Engineer: The target is a metallo-beta-lactamase domain-containing protein from the Terrabacteria group.

Target sequence: MDVIHTPGHTLGHICLYHRRSKTLIAGDAMNIQEGKLIGANPDFTHDLHEASVTLKRLSHYDIQRIVSYHGGVFEDHPNQAILSLTH

Starting minibinder: QNLSKKERKEYERFVKILFKWIIKQSKKLGTSIGQAVIAVKKMKGPDYLLIAMATAAMAAGKLISMIPEESPEKRRARRIARKFMRYLKKQSQ

Predicted starting complex, target first:
Amino acid sequence: MDVIHTPGHTLGHICLYHRRSKTLIAGDAMNIQEGKLIGANPDFTHDLHEASVTLKRLSHYDIQRIVSYHGGVFEDHPNQAILSLTH
Amino acid sequence: QNLSKKERKEYERFVKILFKWIIKQSKKLGTSIGQAVIAVKKMKGPDYLLIAMATAAMAAGKLISMIPEESPEKRRARRIARKFMRYLKKQSQ
Repeated sequence: MDVIHTPGHTLGHICLYHRRSKTLIAGDAMNIQEGKLIGANPDFTHDLHEASVTLKRLSHYDIQRIVSYHGGVFEDHPNQAILSLTH
Repeated sequence: QNLSKKERKEYERFVKILFKWIIKQSKKLGTSIGQAVIAVKKMKGPDYLLIAMATAAMAAGKLISMIPEESPEKRRARRIARKFMRYLKKQSQ
């Protein structure tokens, strides 16, 4: 399990990445709404620019599953979805 | 590094305890954090236990930071979450 520092939502936010299952436990770094992956809630995010930089870094991991505090589990082409959030 | 059969059973029991606490506290606070552990409970496969431990540790840490009052249940949740994080950091080596 890899610890990834993912500042943006909070200064000390982390994600956990499991290489074998290609699973990202994203916490508050990303949300799932109506089956769609969305970025961190801007109303509760400390630094939206830093959050965007974090998403670009996460897009380089081979991800098949995202677990979020909000919306549960997302499995619909997670790397493509993360990349689309960085636009 | 693999867990022994005894360690696996122990961690599985701690996951159940921590999931129950997370769901209860999430309801009390009106947050959706409990949705993460509910979703993970539906997962299948050999990696379930590690993913469940990671999700539970992170969710518990978030909820602990949101609850100012100490209690025996909160202290137990904190101890379990710390135990999980120590094990999970070893697995990254």

Analyst: All structures and binding outcomes here are computed, and none has been measured experimentally.

Engineer: The first candidate makes the replacements F19E and T55F in the binder. What happens?

Analyst: The modelled interface improves. In binder helix 3, T55 only grazes target I25 and V67, whereas phenylalanine lies against both and reaches S68 and Y69. Position 19, in helix 1, has no lasting contact either way. Binder I33, Q35 and A39 each lose a contact, but a large ring covering this mostly hydrophobic patch plausibly outweighs that. Both replacements carry forward.

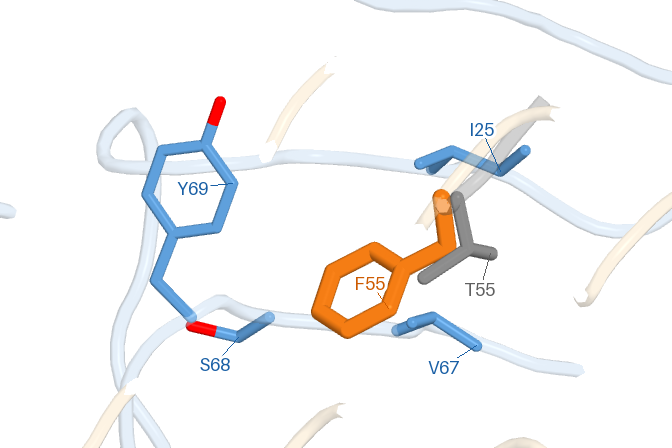
T55F beside target I25, V67, S68 and Y69, with the old side chain gray, the new one orange and target residues blue. Each close-up shows one of several predicted models, with close polar atoms joined by dashes; the description keeps to bonds found in a majority of the models.

Engineer: What about A54I with A59E, both in helix 3?

Analyst: Computed binding goes down sharply. Beforehand, A54 rests against target M1 and A59 brushes target Y69. Afterwards the binder cannot be placed reliably, so there are no new contacts to interpret. Branched isoleucine might crowd the interface, or glutamate might bury a charge, but either is conjecture.

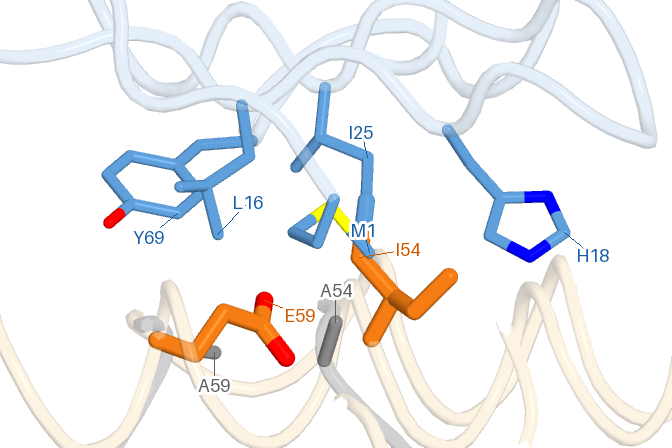
A54I and A59E with target M1, L16, H18, I25 and Y69.

Engineer: And L50E together with I64L?

Analyst: Computed binding goes up. In helix 3, L50 touches target M1. Glutamate instead lies against target H18, hydrogen bonds to it and forms a salt bridge with target R20, so an acid seems well matched to this polar spot. Position 64 stays off the interface. Elsewhere, binder M85 and L88 pick up target L16 and M1, while V40 and I51 each lose a contact. This becomes the best design so far.

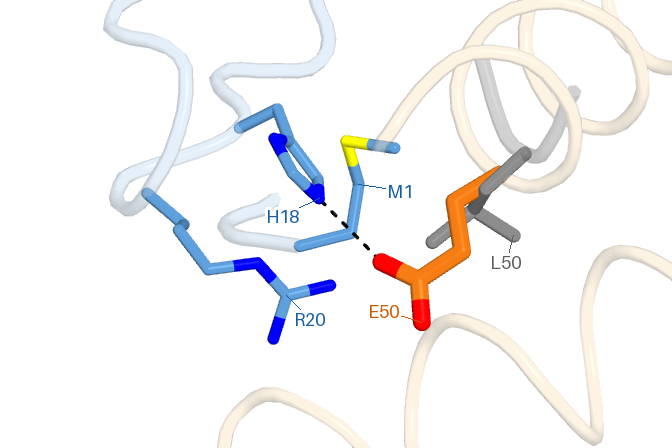
L50E with target M1, H18 and R20.

Engineer: How does that design respond to A54L and K62W?

Analyst: Its modelled interface deteriorates. Leucine at 54 keeps target M1 and adds L16 and I25, but binder F55 loses I25, suggesting that the neighbors compete for space. Farther along helix 3, tryptophan retains the contact K62 has with target Y69 but cannot form its salt bridge to target D28. Either change could be responsible.

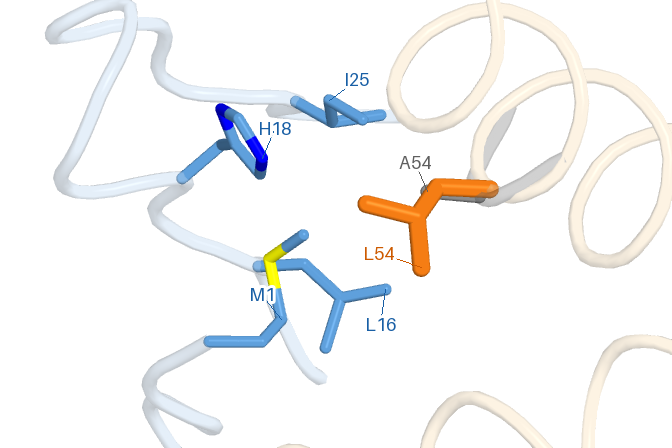
A54L with target M1, L16, H18 and I25.

Engineer: Suppose two isoleucines are shortened, with I33V and I51V.

Analyst: Computed binding goes down against the best design so far. In helix 2, I33 lies against target Y69, which valine hardly reaches. In helix 3, valine at 51 keeps target T23 and adds H18 and I25. Binder Y48 gains target S21 and R65, while binder D47 loses H18 and S21 and M85 loses L16. The interface appears to rearrange, and the new contacts may not repay those lost.

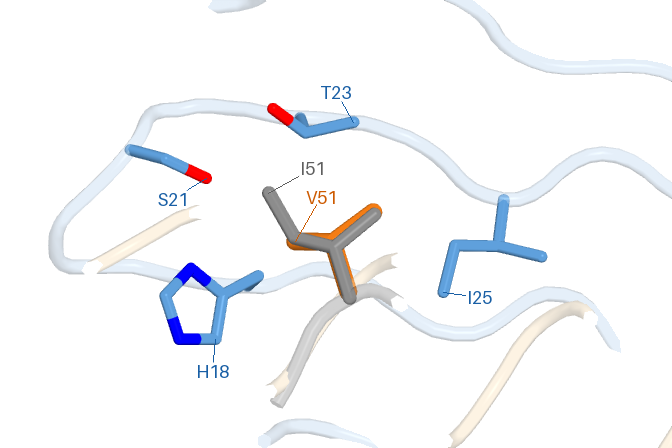
I51V with target H18, S21, T23 and I25.

Engineer: What do I51L and K62M do?

Analyst: With this pair, the modelled interface deteriorates. Leucine at 51 preserves the contact with target T23 and adds H18, and binder S92 gains target M1. Methionine at 62 still meets target Y69, much as lysine's hydrocarbon stem does, but has no charge to pair with target D28. That missing salt bridge is the likelier cost, though it isn't tested alone.

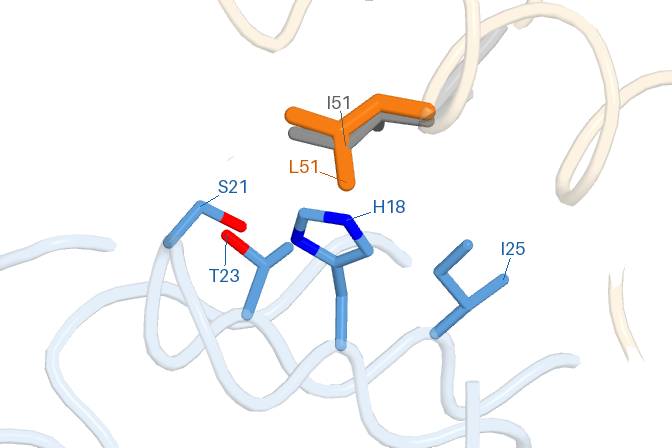
I51L with target H18, S21, T23 and I25.

Engineer: Next is a candidate with S32K, K62S and Q91M.

Analyst: The modelled interface deteriorates badly. S32, in helix 2, hydrogen bonds to target H70, whereas lysine only skims H70 and Y69. Serine at 62 keeps target Y69 but loses the D28 salt bridge. Loop position 91 has a marginal contact with target M1 either way. In helix 4, binder M85 and L88 also let go of target L16 and M1. The size of the drop may reflect these losses adding up.

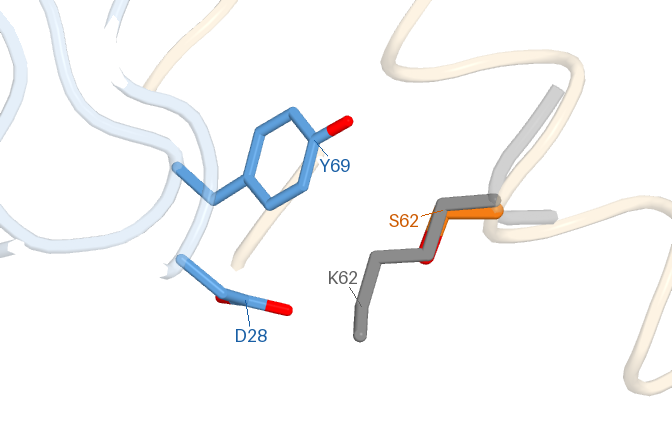
K62S with target D28 and Y69.

Engineer: How does M43E fare alongside F55M?

Analyst: Computed binding goes down. At loop position 43, glutamate keeps methionine's contact with target R65 and adds a salt bridge to it. But where F55 covers target I25, V67, S68 and Y69, methionine holds only V67. A slim, flexible chain seems a poor substitute for the broad ring, even with a new charge pair elsewhere.

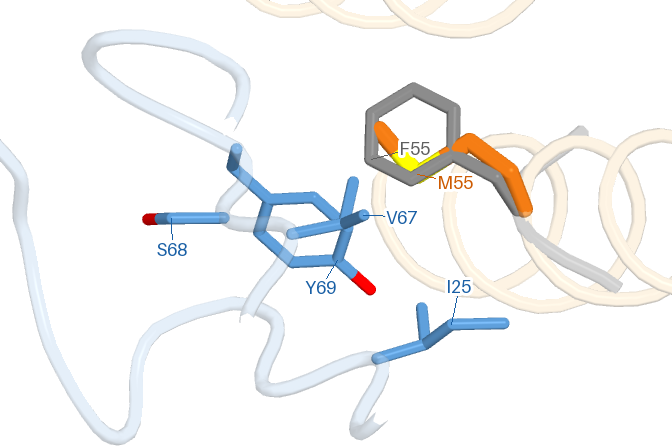
F55M with target I25, V67, S68 and Y69.

Engineer: What if Q35S comes with the reversions F55T and L64I?

Analyst: The modelled interface deteriorates. Serine at 35, in helix 2, gains a hydrogen bond to the backbone of target Y69, where glutamine has no stable contact. Position 64 remains away from the target. Threonine at 55 gives up the ring's broad coverage and merely grazes target I25 and V67. That fits the idea that this patch needs a large hydrophobic side chain.

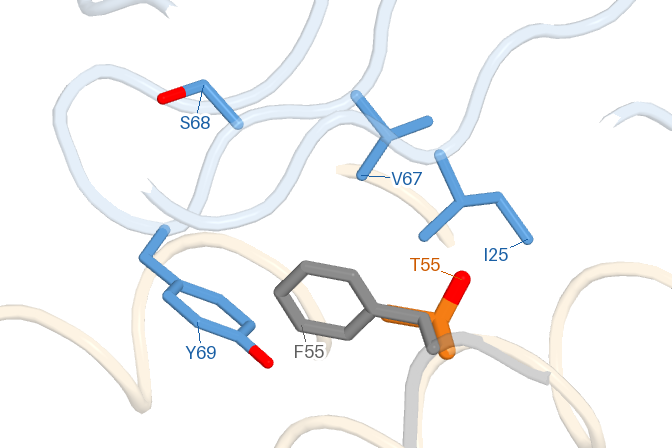
F55T with target I25, V67, S68 and Y69.

Engineer: And the combination of D47F and L88R?

Analyst: Down goes computed binding. At the start of helix 3, phenylalanine touches target H18, R20 and S21 just as D47 does, but without the salt bridge to R20. Binder E50 also loses its hydrogen bond to H18. In helix 4, arginine at 88 abandons leucine's contact with target M1, and binder M85 loses target L16. Both replacements look chemically mismatched: a hydrophobic ring at a polar site and a charge at a hydrophobic one.

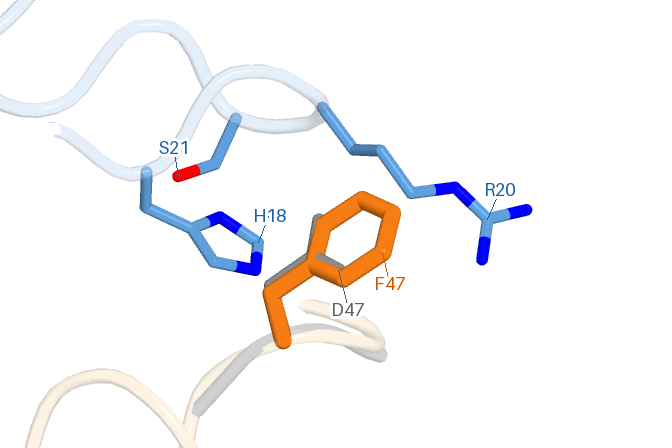
D47F with target H18, R20 and S21.

Engineer: What comes of V40A, E50Q and K62R?

Analyst: They make the modelled interface deteriorate. Position 40, in helix 2, is only loosely in touch with target V67 and V73 either way. Arginine at 62 preserves both the salt bridge to target D28 and the Y69 contact. Glutamine at 50 still hydrogen bonds to target H18, but no longer nestles against it or pairs with R20. The lost charge is a reasonable suspect, although binder A54, M85 and L88 also lose hydrophobic contacts.

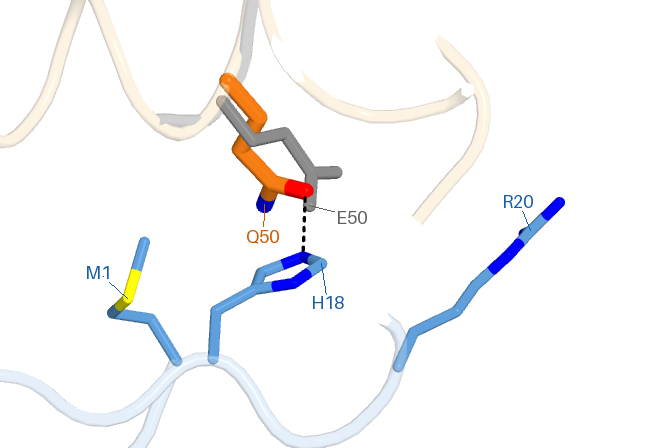
E50Q with target M1, H18 and R20.

Engineer: Take K62F, M85D and S92Q.

Analyst: Here computed binding goes down. Phenylalanine at 62 meets target Y69 but, like the other uncharged residues tried there, forfeits the D28 salt bridge. M85 lies against target L16, while the short, charged aspartate finds no lasting partner. Position 92, near the binder's end, stays peripheral. The changes at 62 and 85 could both contribute.

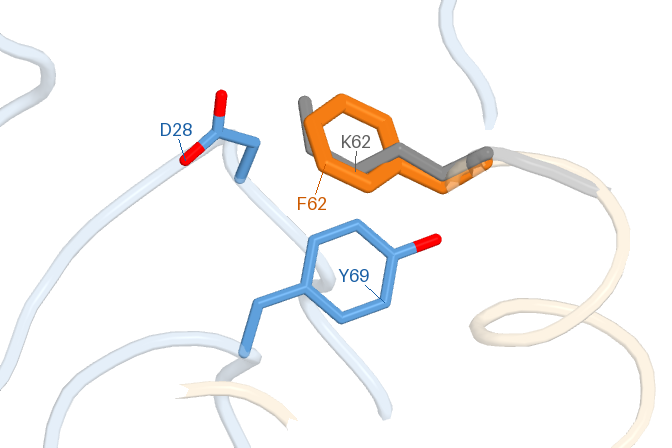
K62F with target D28 and Y69.

Engineer: How about A36G, M43G and E50L?

Analyst: The modelled interface deteriorates with these three. Glycine has no side chain to offer, so position 36 in helix 2 nearly loses target Y69, and position 43 loses target R65. Leucine at 50 only brushes target M1 and H18, without glutamate's hydrogen bond or salt bridge. This is consistent with a preference for an acid at 50, though all three positions give something up.

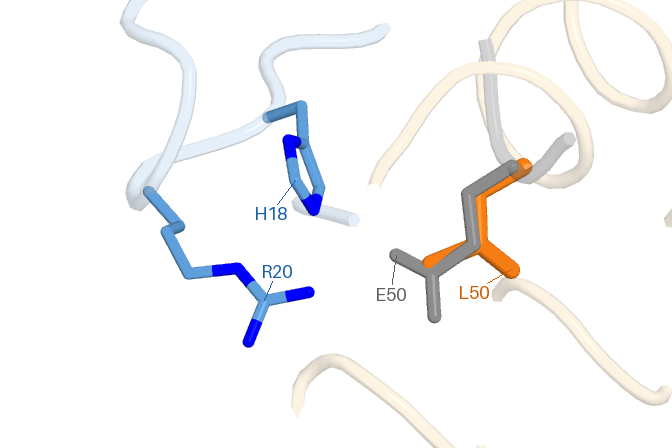
E50L with target H18 and R20.

Engineer: What is the result of W21F, M43L and A56N?

Analyst: Computed binding goes up. Leucine at 43 keeps target R65 and adds V73, a natural hydrophobic partner. Positions 21, in helix 1, and 56, in helix 3, make no stable target contact before or after. Binder N2 gains a hydrogen bond to target R20, against which D47 no longer lies, though their salt bridge remains. Binder L88 takes over target L16 from M85. Leucine offers the most direct explanation, but indirect effects of the others are possible. All three enter the best design so far.

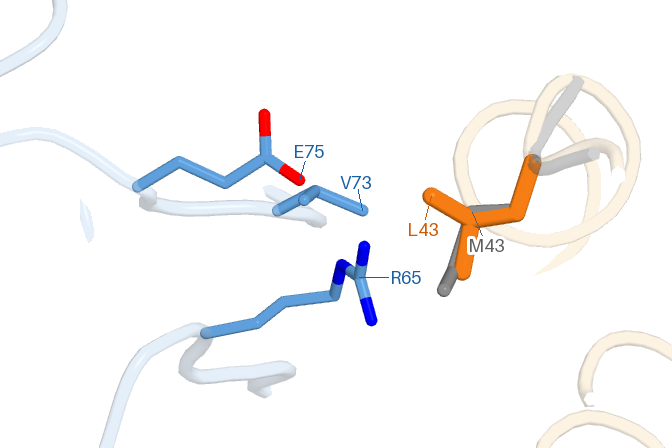
M43L with target R65, V73 and E75.

Engineer: From there, what happens with P46E and P68G in the binder's loops?

Analyst: The modelled interface deteriorates. Position 46 is barely within reach of target R20 as either residue, and position 68 stays clear of the target. Binder D47 even regains close contact with R20, so the contacts don't explain the result. Removing prolines may loosen the loops around helix 3.

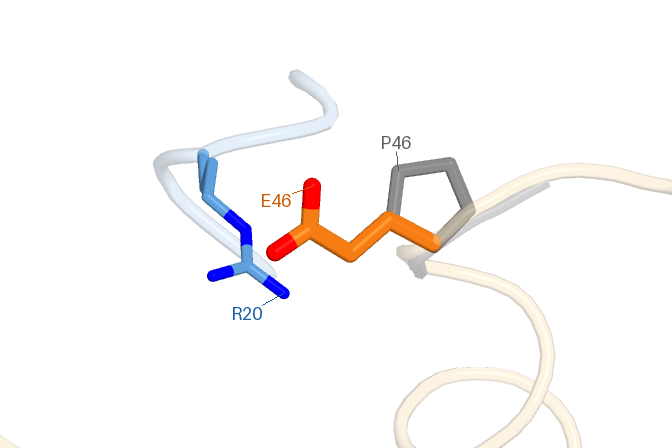
P46E with target R20.

Engineer: And M58N with L88K?

Analyst: Computed binding goes down steeply. In the middle of helix 3, M58 lies against target L16, I25 and Y69. Asparagine keeps the backbone hydrogen bond to Y69 and adds another hydrogen bond to it, yet loses all that hydrophobic packing. Lysine at 88 holds target M1 but drops L16. Together they probably leave a central hydrophobic patch poorly covered.

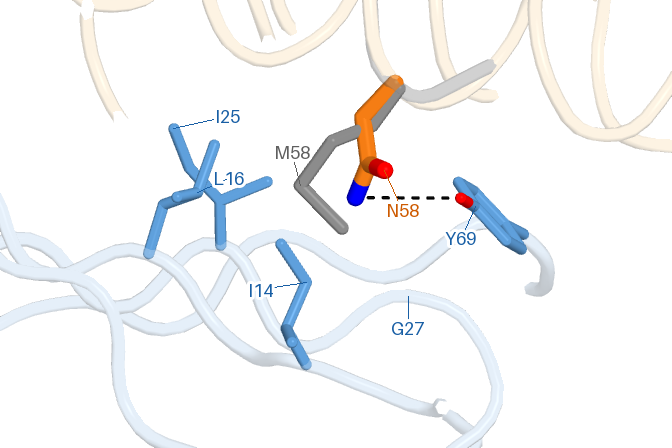
M58N with target I14, L16, I25, G27 and Y69.

Engineer: Which design is best overall?

Analyst: The one combining F19E, W21F, M43L, L50E, T55F, A56N and I64L. Its computed binding is far above the starting design's, and its interface is predicted with confidence.

Final sequence: QNLSKKERKEYERFVKILEKFIIKQSKKLGTSIGQAVIAVKKLKGPDYLEIAMAFNAMAAGKLLSMIPEESPEKRRARRIARKFMRYLKKQSQ

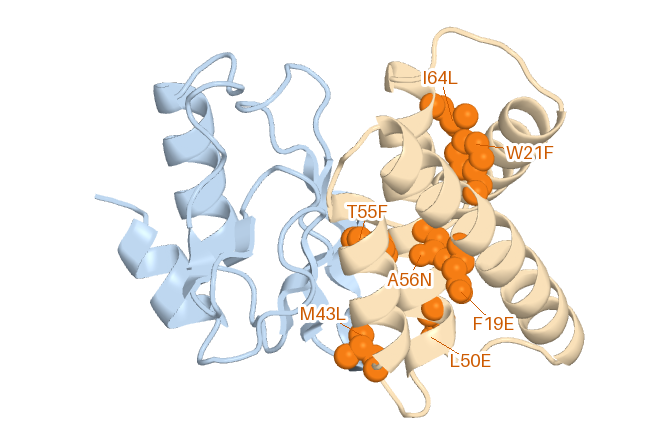
The final complex, with the target pale blue, the binder pale orange and side chains that differ from the start as orange spheres.

Engineer: So what does this target want from a binder?

Analyst: The predictions favor a hydrophobic center flanked by matched charges, mostly supplied by helix 3, though every candidate combines replacements and so individual roles are inferred. Binder F55 and M58 provide large nonpolar side chains over target L16, I25, V67 and Y69. Leucines at binder 43 and 88 extend the coverage to target V73 and M1, and I51 meets target T23. Acids at binder 47 and 50 face target H18 and R20, a positive charge at binder 62 pairs with target D28, and binder S32 hydrogen bonds to target H70.

The predictions also favor keeping the alanines at binder 36, 54 and 59 and the loop prolines. They argue against shrinking 55, putting polar or charged residues at 58, 85 or 88, and trading the flanking salt bridges for hydrophobic bulk.